A binder at this site on the DUF4240 domain-containing protein from Pseudomonadota faces a mixed chemical problem. Hydrophobic side chains from strands and a helix lie among acidic ones, so it must cover a greasy surface without stripping water from carboxylates and leaving them unpartnered.

Target sequence: MAWTVFEYLYRDADNHKAFGKVALEGVGADADWSAALKKLDEELYFVAEQVGLPPLYDRLYRWSENAPTDSDHYWHEFIAISVLDESILPTDISPVGTTEAFLDRLMGVGSWNIRPS

Starting nanobody (VHH) sequence: QVQLQESGGGLVQAGGSLRLSCAASGRTPGTFYMGWYRQAPGKEREFVATITRSGSTNYADSVKGRFTISRDNAKNTVYLQMNSLKPEDTAVYYCAASTRYVSGGSYLDEDDVTYWGQGTQVTVSS

The predicted pose of the binder on its target:
């Protein structure tokens, strides 16, 4: 019963930040993670919805009168991956599926739609 | 659980070379960083070298150009080739590994180390 915690953030044009953590069931092979992380733009950027993660920019609306506008991008930034082997999940981290399903979604992204319309 | 086993330490004359190995065994749940620290008697443990799973490396200034870290992901083994050894390199060398992979990072922060080896003595005689 191992978990992978995936940490990410959203940063608006004024450098206001929202941070997120999600739990993925299982660990995944190191090679699969290495390949999947190379799909990120500049090995850093991704669109959360396209990989099945909750978007963070709505949280920022509550922090700033300059909440995301039509001109704001939807880029999220990858922060870290951690393994919680045989650990109980902290109450502030929600499971969002399996590591295998997440890696499959990330590997399947063709292009990042930073302004879907 | 990951266990780290160092080998390759010993006594060598100044100017000589040694190659350290560290094999990871047990359940290896995606160790992303591996590296080496060292501790001389009466001194704080200090960073030597780190390598990511993708092969990015970082070195302490005191060993840069003389030491080379490499990794065999298929064997879960990291190597430290130590050339042009000096008496100041005398220390216990510890293998270190982390299961936390940080974006853009190429070093293994001591606070992020999840697993330590038991250490292997390197002694460089003048």
């Amino acid at each position: 019963m191992a978990w992978t915690v995936f940490e990410y953030l959203y940063r608006d044009a004024d450098n206001h930040k929202a941070f997120g953590k999600v739990a993925l069931e299982g660990v995944g092979a190191d090679a699969d993670w290495s390949a999947a992380l190379k799909k990120l733009d500049e090995e850093l950027y991704f669109v959360a919805e396209q990989v099945g993660l909750p978007p963070l920019y709505d949280r920022l609306y509550r922090w700033s009168e300059n909440a995301p506008t039509d001109s704001d991008h939807y880029w999220h930034e990858f922060i870290a991956i951690s393994v919680l082997d045989e650990s109980i999940l902290p109450t502030d981290i929600s499971p969002v599926g399996t590591t295998e399903a997440f890696l499959d979604r990330l590997m399947g992204v063709g292009s990042w739609n930073i302004r879907p319309s | 659980q990951v266990q780290l086993q160092e080998s390759g330490g010993g006594l060598v004359q100044a100017g000589g070379s040694l190659r350290l190995s560290c094999a990871a065994s047990g359940r290896t749940p995606g160790t992303f960083y591996m590296g080496w620290y060292r501790q001389a008697p009466g001194k704080e443990r200090e960073f030597v070298a780190t390598i990511t799973r993708s092969g990015s490396t970082n070195y302490a200034d005191s060993v840069k150009g003389r030491f080379t870290i490499s990794r065999d992901n298929a064997k879960n083994t990291v190597y430290l080739q130590m050339n042009s050894l000096k008496p100041e390199d005398t220390a216990v060398y510890y293998c270190a590994a982390s299961t936390r992979y940080v974006s853009g990072g190429s070093y293994l922060d001591e606070d992020d180390v999840t697993y330590w080896g038991q250490g292997t003595q390197v002694t460089v005689s003048s």

Every structure and outcome here is computed, and none is measured in a laboratory. Residues are numbered sequentially along each chain, not by an antibody scheme. Each trial modifies the best design so far, called the parent.

## Trial 1: P29I+R53L+S106G+D109E

The binder's Pro29 rests on target Val27 and Val83, its Arg53 forms a salt bridge with target Asp30, and its Ser106 and Asp109 make no lasting contact. Is P29I+R53L+S106G+D109E likely to strengthen binding?

No, it is predicted to weaken it, and the parent stays. No reliable bound arrangement emerges, and the loss cannot be assigned to any one substitution.

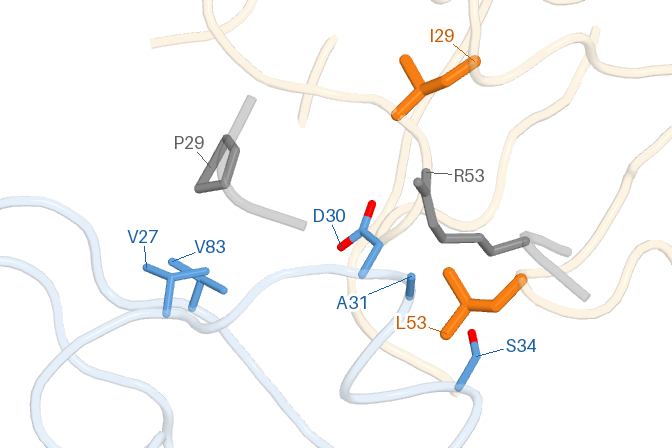
R53L and P29I overlaid on the parent's pose near target Val27, Asp30 and Val83, with old side chains gray, new ones orange and target residues blue. Dashes in these pictures mark polar contacts in a single prediction; the description keeps to bonds found in a majority of the models.

## Trial 2: T31K

Thr31, in the binder's CDR1 loop, grazes target Asp30. Which way does T31K shift affinity?

Predicted affinity drops. A lysine near an aspartate looks attractive, but the variant cannot be placed with confidence, so contacts offer no explanation.

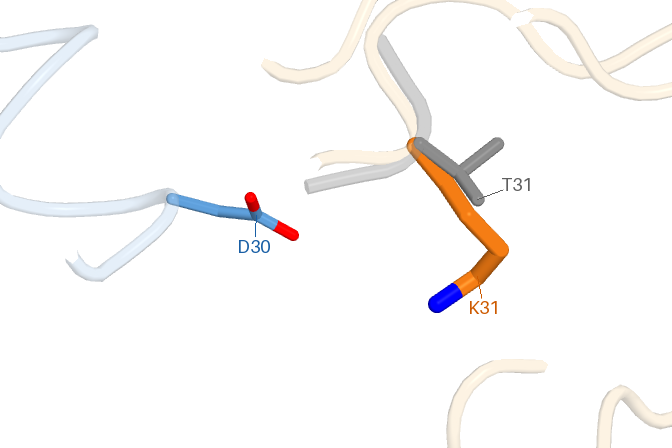
T31K beside target Asp30.

## Trial 3: R100F

Arg100 in CDR3 forms a salt bridge with target Glu7 and a hydrogen bond with target Ser82. Does R100F leave affinity intact?

No, computed affinity falls, and the binding geometry becomes uncertain. Phenylalanine's side chain can make neither polar interaction, which probably accounts for the loss.

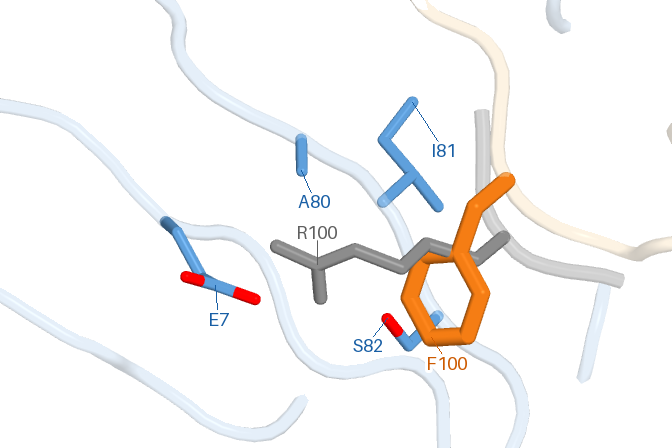
R100F overlaid on the parent's pose near target Glu7 and Ser82.

## Trial 4: R53Y

Arg53 in CDR2 lies against target Asp30 and pairs with its charge. Is R53Y likely to strengthen binding?

Yes, the prediction improves, and this variant becomes the parent. Tyr53 covers target Asp30, Ala31 and Ser34. Elsewhere, binder Thr31 gains a hydrogen bond to Asp30, binder Phe32 settles against that same residue, and binder Arg100 against target Ser82. Broader packing on the helix seems to outweigh the lost salt bridge.

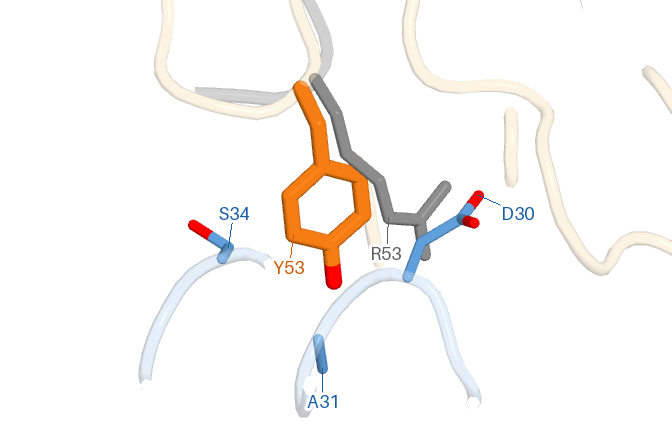
R53Y with target Asp30, Ala31 and Ser34.

## Trial 5: T31V

Binder Thr31 now hydrogen-bonds to target Asp30 through both backbone and side chain. In which direction does T31V move affinity?

Modelled affinity rises, and the substitution is carried forward. Val31 only brushes Asp30, and binder Phe32 loses its packing there, so the contacts do not explain the gain.

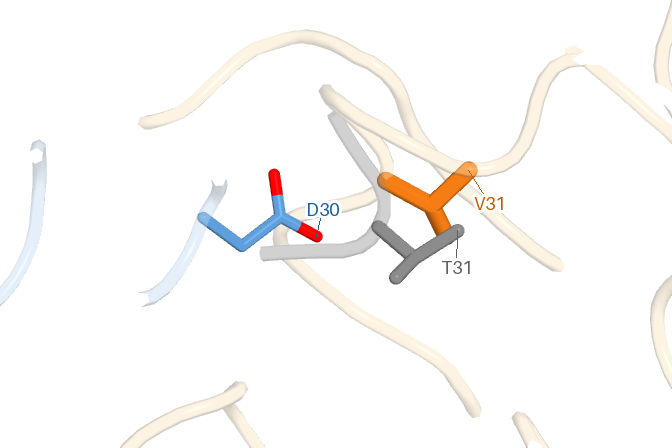
T31V beside target Asp30.

## Trial 6: R100Q

Binder Arg100 pairs with target Glu7 while touching and hydrogen-bonding to target Ser82. Does affinity survive R100Q intact?

No, it is predicted to drop. Gln100 keeps the hydrogen bond but loses the salt bridge and the packing, and binder Tyr101 no longer leans on target Ile81. Since phenylalanine also does worse here, arginine's charge and reach probably matter.

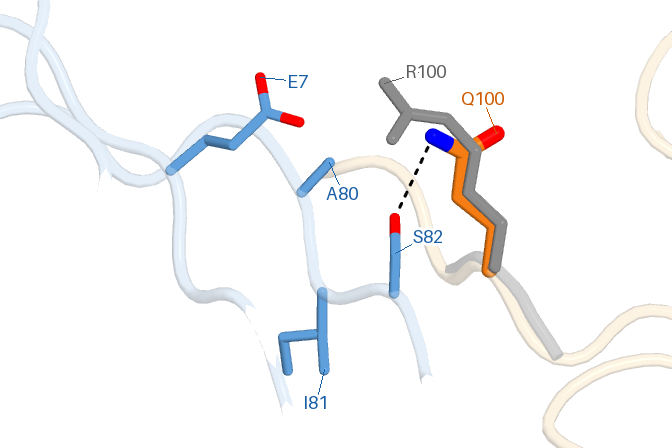
R100Q with target Glu7, Ile81 and Ser82.

## Trial 7: T99N

Thr99 in CDR3 sits against target Val83, and their backbones share a hydrogen bond. Is T99N likely to tighten binding?

No, it is predicted to be about neutral, so threonine stays. Asn99 keeps the backbone pairing and trades the packing for a side-chain hydrogen bond to Val83's backbone, apparently an even exchange.

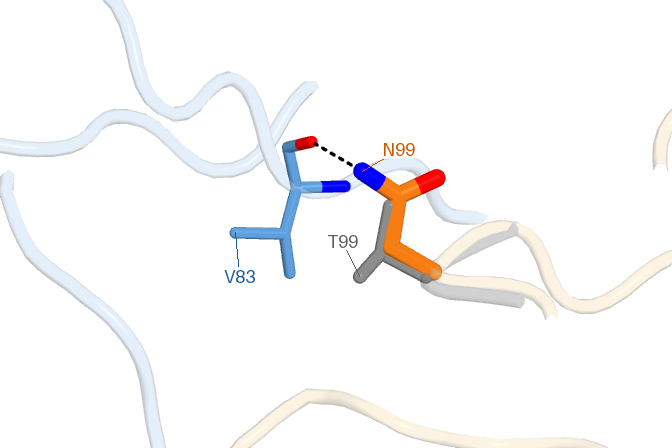
T99N beside target Val83.

## Trial 8: P29F+V31I+Y53R+Y101R

The binder's Pro29 and Val31 skim the target, and its Tyr53 covers the helix. Its Tyr101 nestles among target Leu37, Phe78 and Ile81, pairing backbones with the last. Which way does P29F+V31I+Y53R+Y101R shift affinity?

Predicted affinity falls sharply, with no dependable complex. Putting a charge into the hydrophobic surroundings of Tyr101 is a plausible cause, as is undoing R53Y, but their effects are not separated.

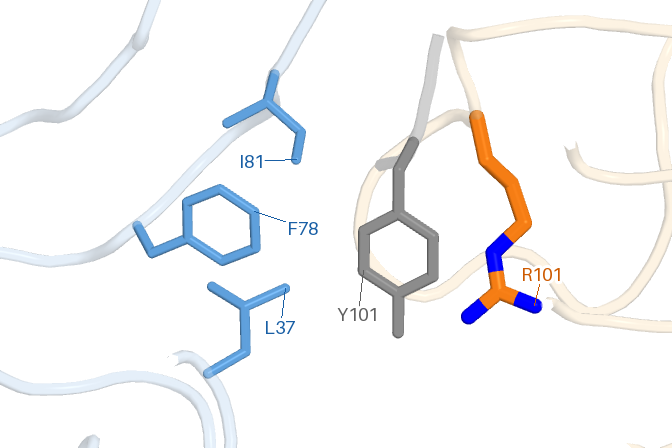
Y101R overlaid on the parent's pose near target Leu37, Phe78 and Ile81.

## Trial 9: T99I

Binder Thr99 touches a hydrophobic neighbor, target Val83. Does T99I leave affinity intact?

No, computed affinity declines. Ile99 keeps both the packing and the backbone hydrogen bond, so the contacts leave the decline unexplained.

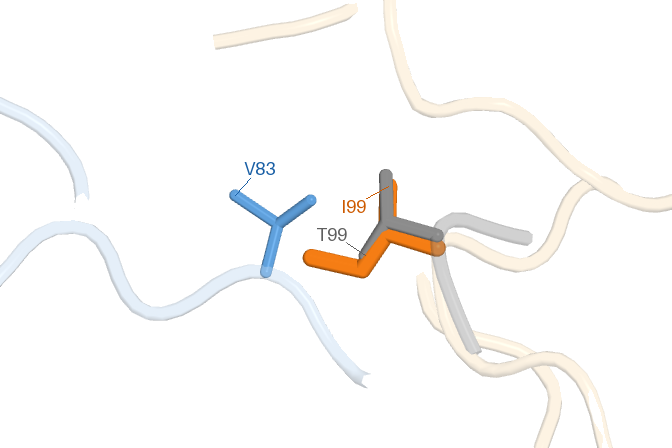
T99I beside target Val83.

## Trial 10: F32I

Phe32 in CDR1 lies against target Trp33 and Ile81, spanning helix and strand. Is F32I likely to strengthen binding?

No, it is predicted to weaken it greatly, and no trustworthy pose remains. Isoleucine is hydrophobic too, but its shorter, branched shape probably cannot fill the space of a flat ring.

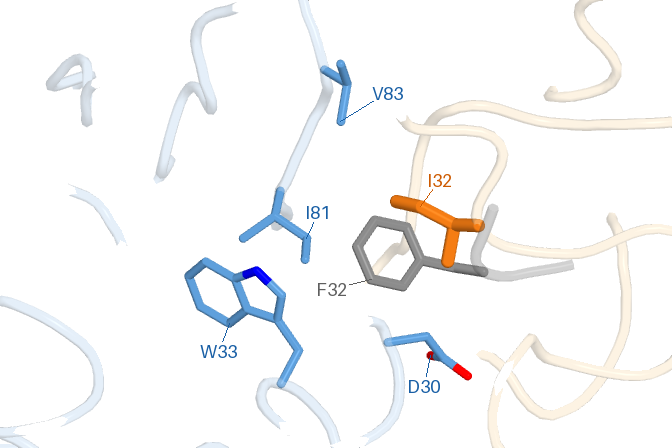
F32I with target Asp30, Trp33, Ile81 and Val83.

## Trial 11: T28E+P29V+G30V+V31T

In CDR1, Thr28, Pro29 and Val31 lightly touch target Asp30, while Gly30 hydrogen-bonds to it through the backbone. Where does T28E+P29V+G30V+V31T send affinity?

It goes far downward in the prediction, and the binder's placement is uncertain. Valine may crowd the glycine's position, though the reversal of T31V and the other substitutions could also contribute.

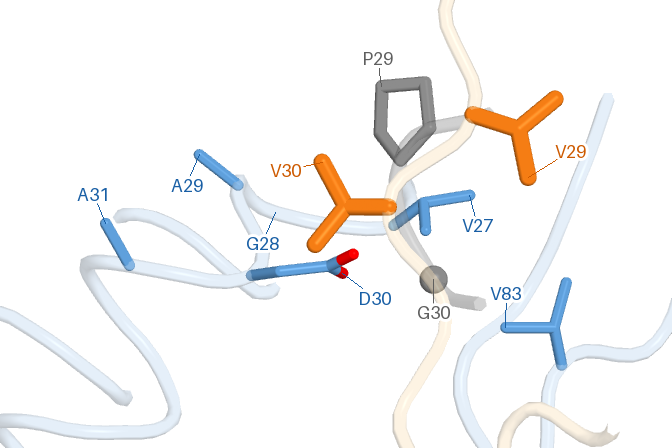
G30V and P29V overlaid on the parent's pose near target Val27, Asp30 and Val83.

## Trial 12: P29I

Binder Pro29 makes only glancing contact with target Val27, Gly28 and Asp30. Does P29I alone preserve affinity?

Yes, predicted affinity is about the same, and the parent stays. Ile29 rests on Val27 while binder Arg100 loses its packing on target Ser82, changes that may cancel.

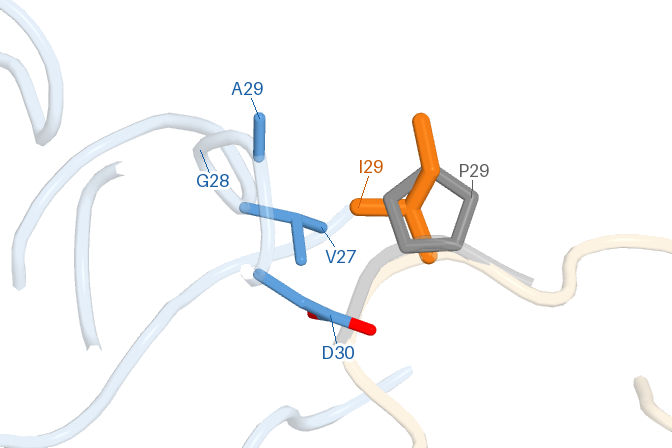
P29I beside target Val27 through Asp30.

## Trial 13: R27M

In this parent, Arg27 of CDR1 just reaches target Ala2 and Val27. Is R27M likely to improve binding?

No, the expected effect is neutral, and arginine stays. Met27 makes no persistent contact, suggesting that this position contributes little.

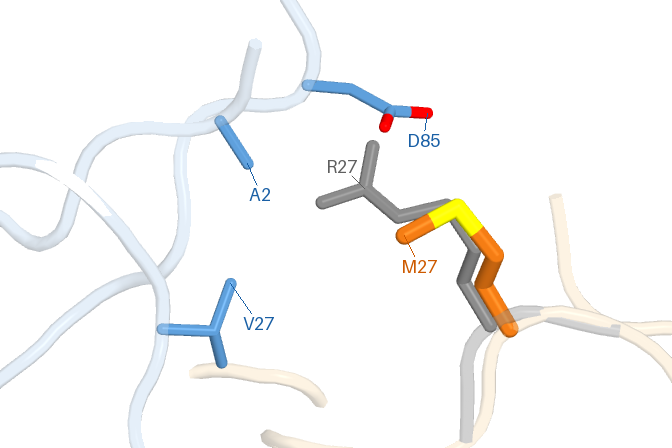
R27M with target Ala2, Val27 and Asp85.

## Trial 14: P29D

Binder Pro29 still skims target Val27, Gly28 and Asp30. In which direction does P29D shift affinity?

Predicted affinity rises, making this the new parent. Asp29 sits near the like charge of target Asp30, which would normally be unfavorable. However, binder Phe32 regains its packing on that residue, so replacing proline may let the loop settle differently. Isoleucine brings no such gain, so removing proline is not a full explanation.

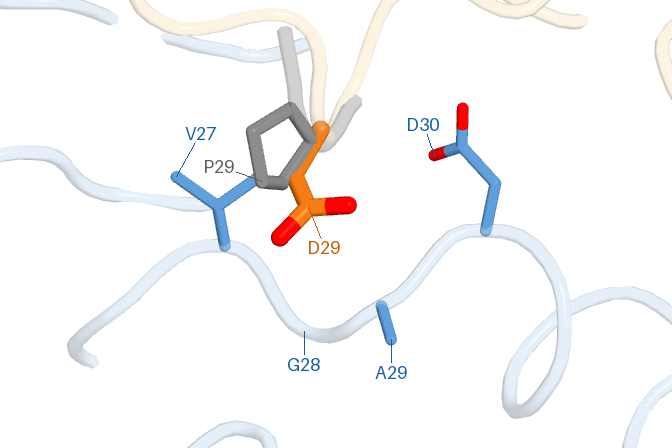
P29D beside target Val27 through Asp30.

## Trial 15: Y53M+S103A+G104R+Y115F

Binder Tyr53 covers target Asp30, Ala31 and Ser34. In CDR3, Ser103 touches target Phe78 and Ile79 and hydrogen-bonds to their backbones, while Gly104 and Tyr115 have no steady partner. Does Y53M+S103A+G104R+Y115F leave affinity unchanged?

No, computed affinity increases, and all four substitutions are kept. Met53 lies on target Asp30, Trp33 and Ser34. Ala103 loses the hydroxyl's hydrogen bond but retains the packing and the backbone pairing with Ile79. Arg104 forms a salt bridge with target Glu42, hydrogen-bonds to its backbone and touches target Leu44. Binder Phe32 also reaches target Val83, and framework Arg71 pairs with target Asp30. The added charge pairs plausibly help, but no substitution can be credited alone.

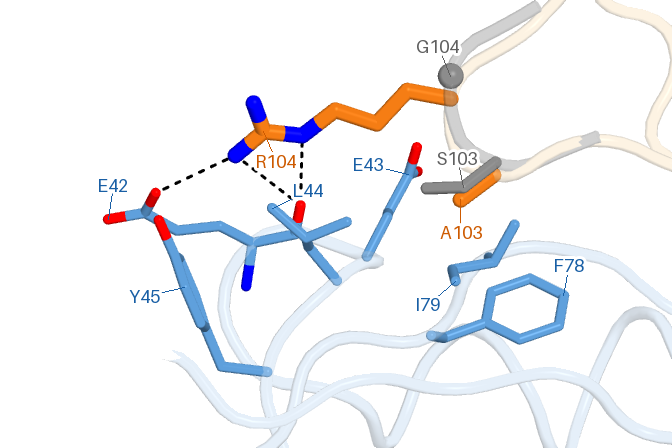
S103A and G104R with target Glu42, Leu44, Phe78 and Ile79.

## Trial 16: F32T

Binder Phe32 now contacts target Asp30, Trp33, Ile81 and Val83. Is F32T likely to strengthen binding?

No, predicted binding is far weaker, with no credible bound arrangement. As with isoleucine, a smaller, branched side chain seems unable to replace the ring.

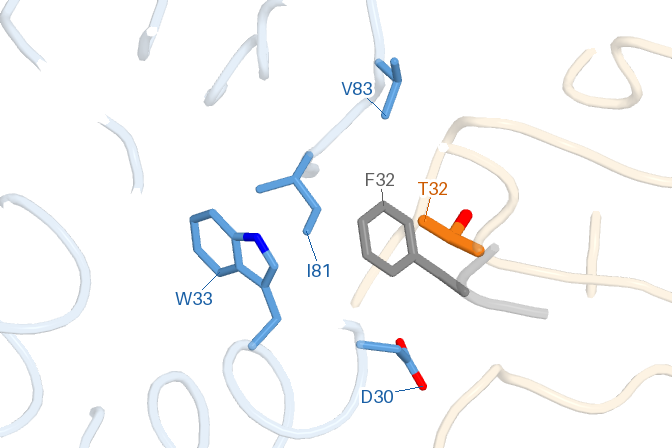
F32T with target Asp30, Trp33, Ile81 and Val83.

## The resulting design

The best design comes from trial 15 and carries P29D+T31V+R53M+S103A+G104R+Y115F relative to the start. It is predicted to bind far better than the starting nanobody, through a confidently modelled interface.

Final sequence: QVQLQESGGGLVQAGGSLRLSCAASGRTDGVFYMGWYRQAPGKEREFVATITMSGSTNYADSVKGRFTISRDNAKNTVYLQMNSLKPEDTAVYYCAASTRYVARGSYLDEDDVTFWGQGTQVTVSS

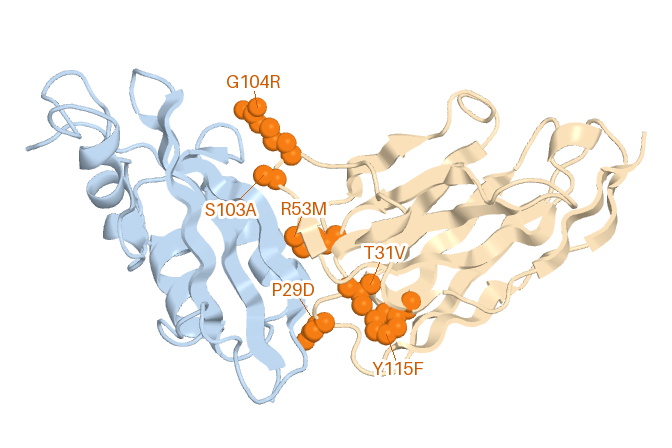
The final complex, with the target pale blue, the binder pale orange and side chains that differ from the start as orange spheres.

## What this target wants

The predictions favor aromatic side chains over the hydrophobic patch: binder Phe32 against target Trp33 and Ile81, and binder Tyr101 against target Leu37 and Phe78. The evidence is firmer for Phe32, because Tyr101 is never changed alone. Binder positions 99, 101 and 103 also pair their backbones with the target strand at Val83, Ile81 and Ile79.

Around this core, the favored design meets acids with arginines. Binder Arg100 pairs with target Glu7, and, though not tested in isolation, binder Arg104 and Arg71 pair with target Glu42 and Asp30. The predictions also favor a sizeable uncharged residue at binder position 53 to cover the helix, valine at 31 and aspartate at 29, although contacts explain the last two poorly.

In the binder, they argue against shrinking Phe32, neutralizing Arg100, and placing lysine at 31 or isoleucine at 99. More tentatively, since the evidence comes from combined substitutions, they discourage bulk at Gly30 and a charge at position 101.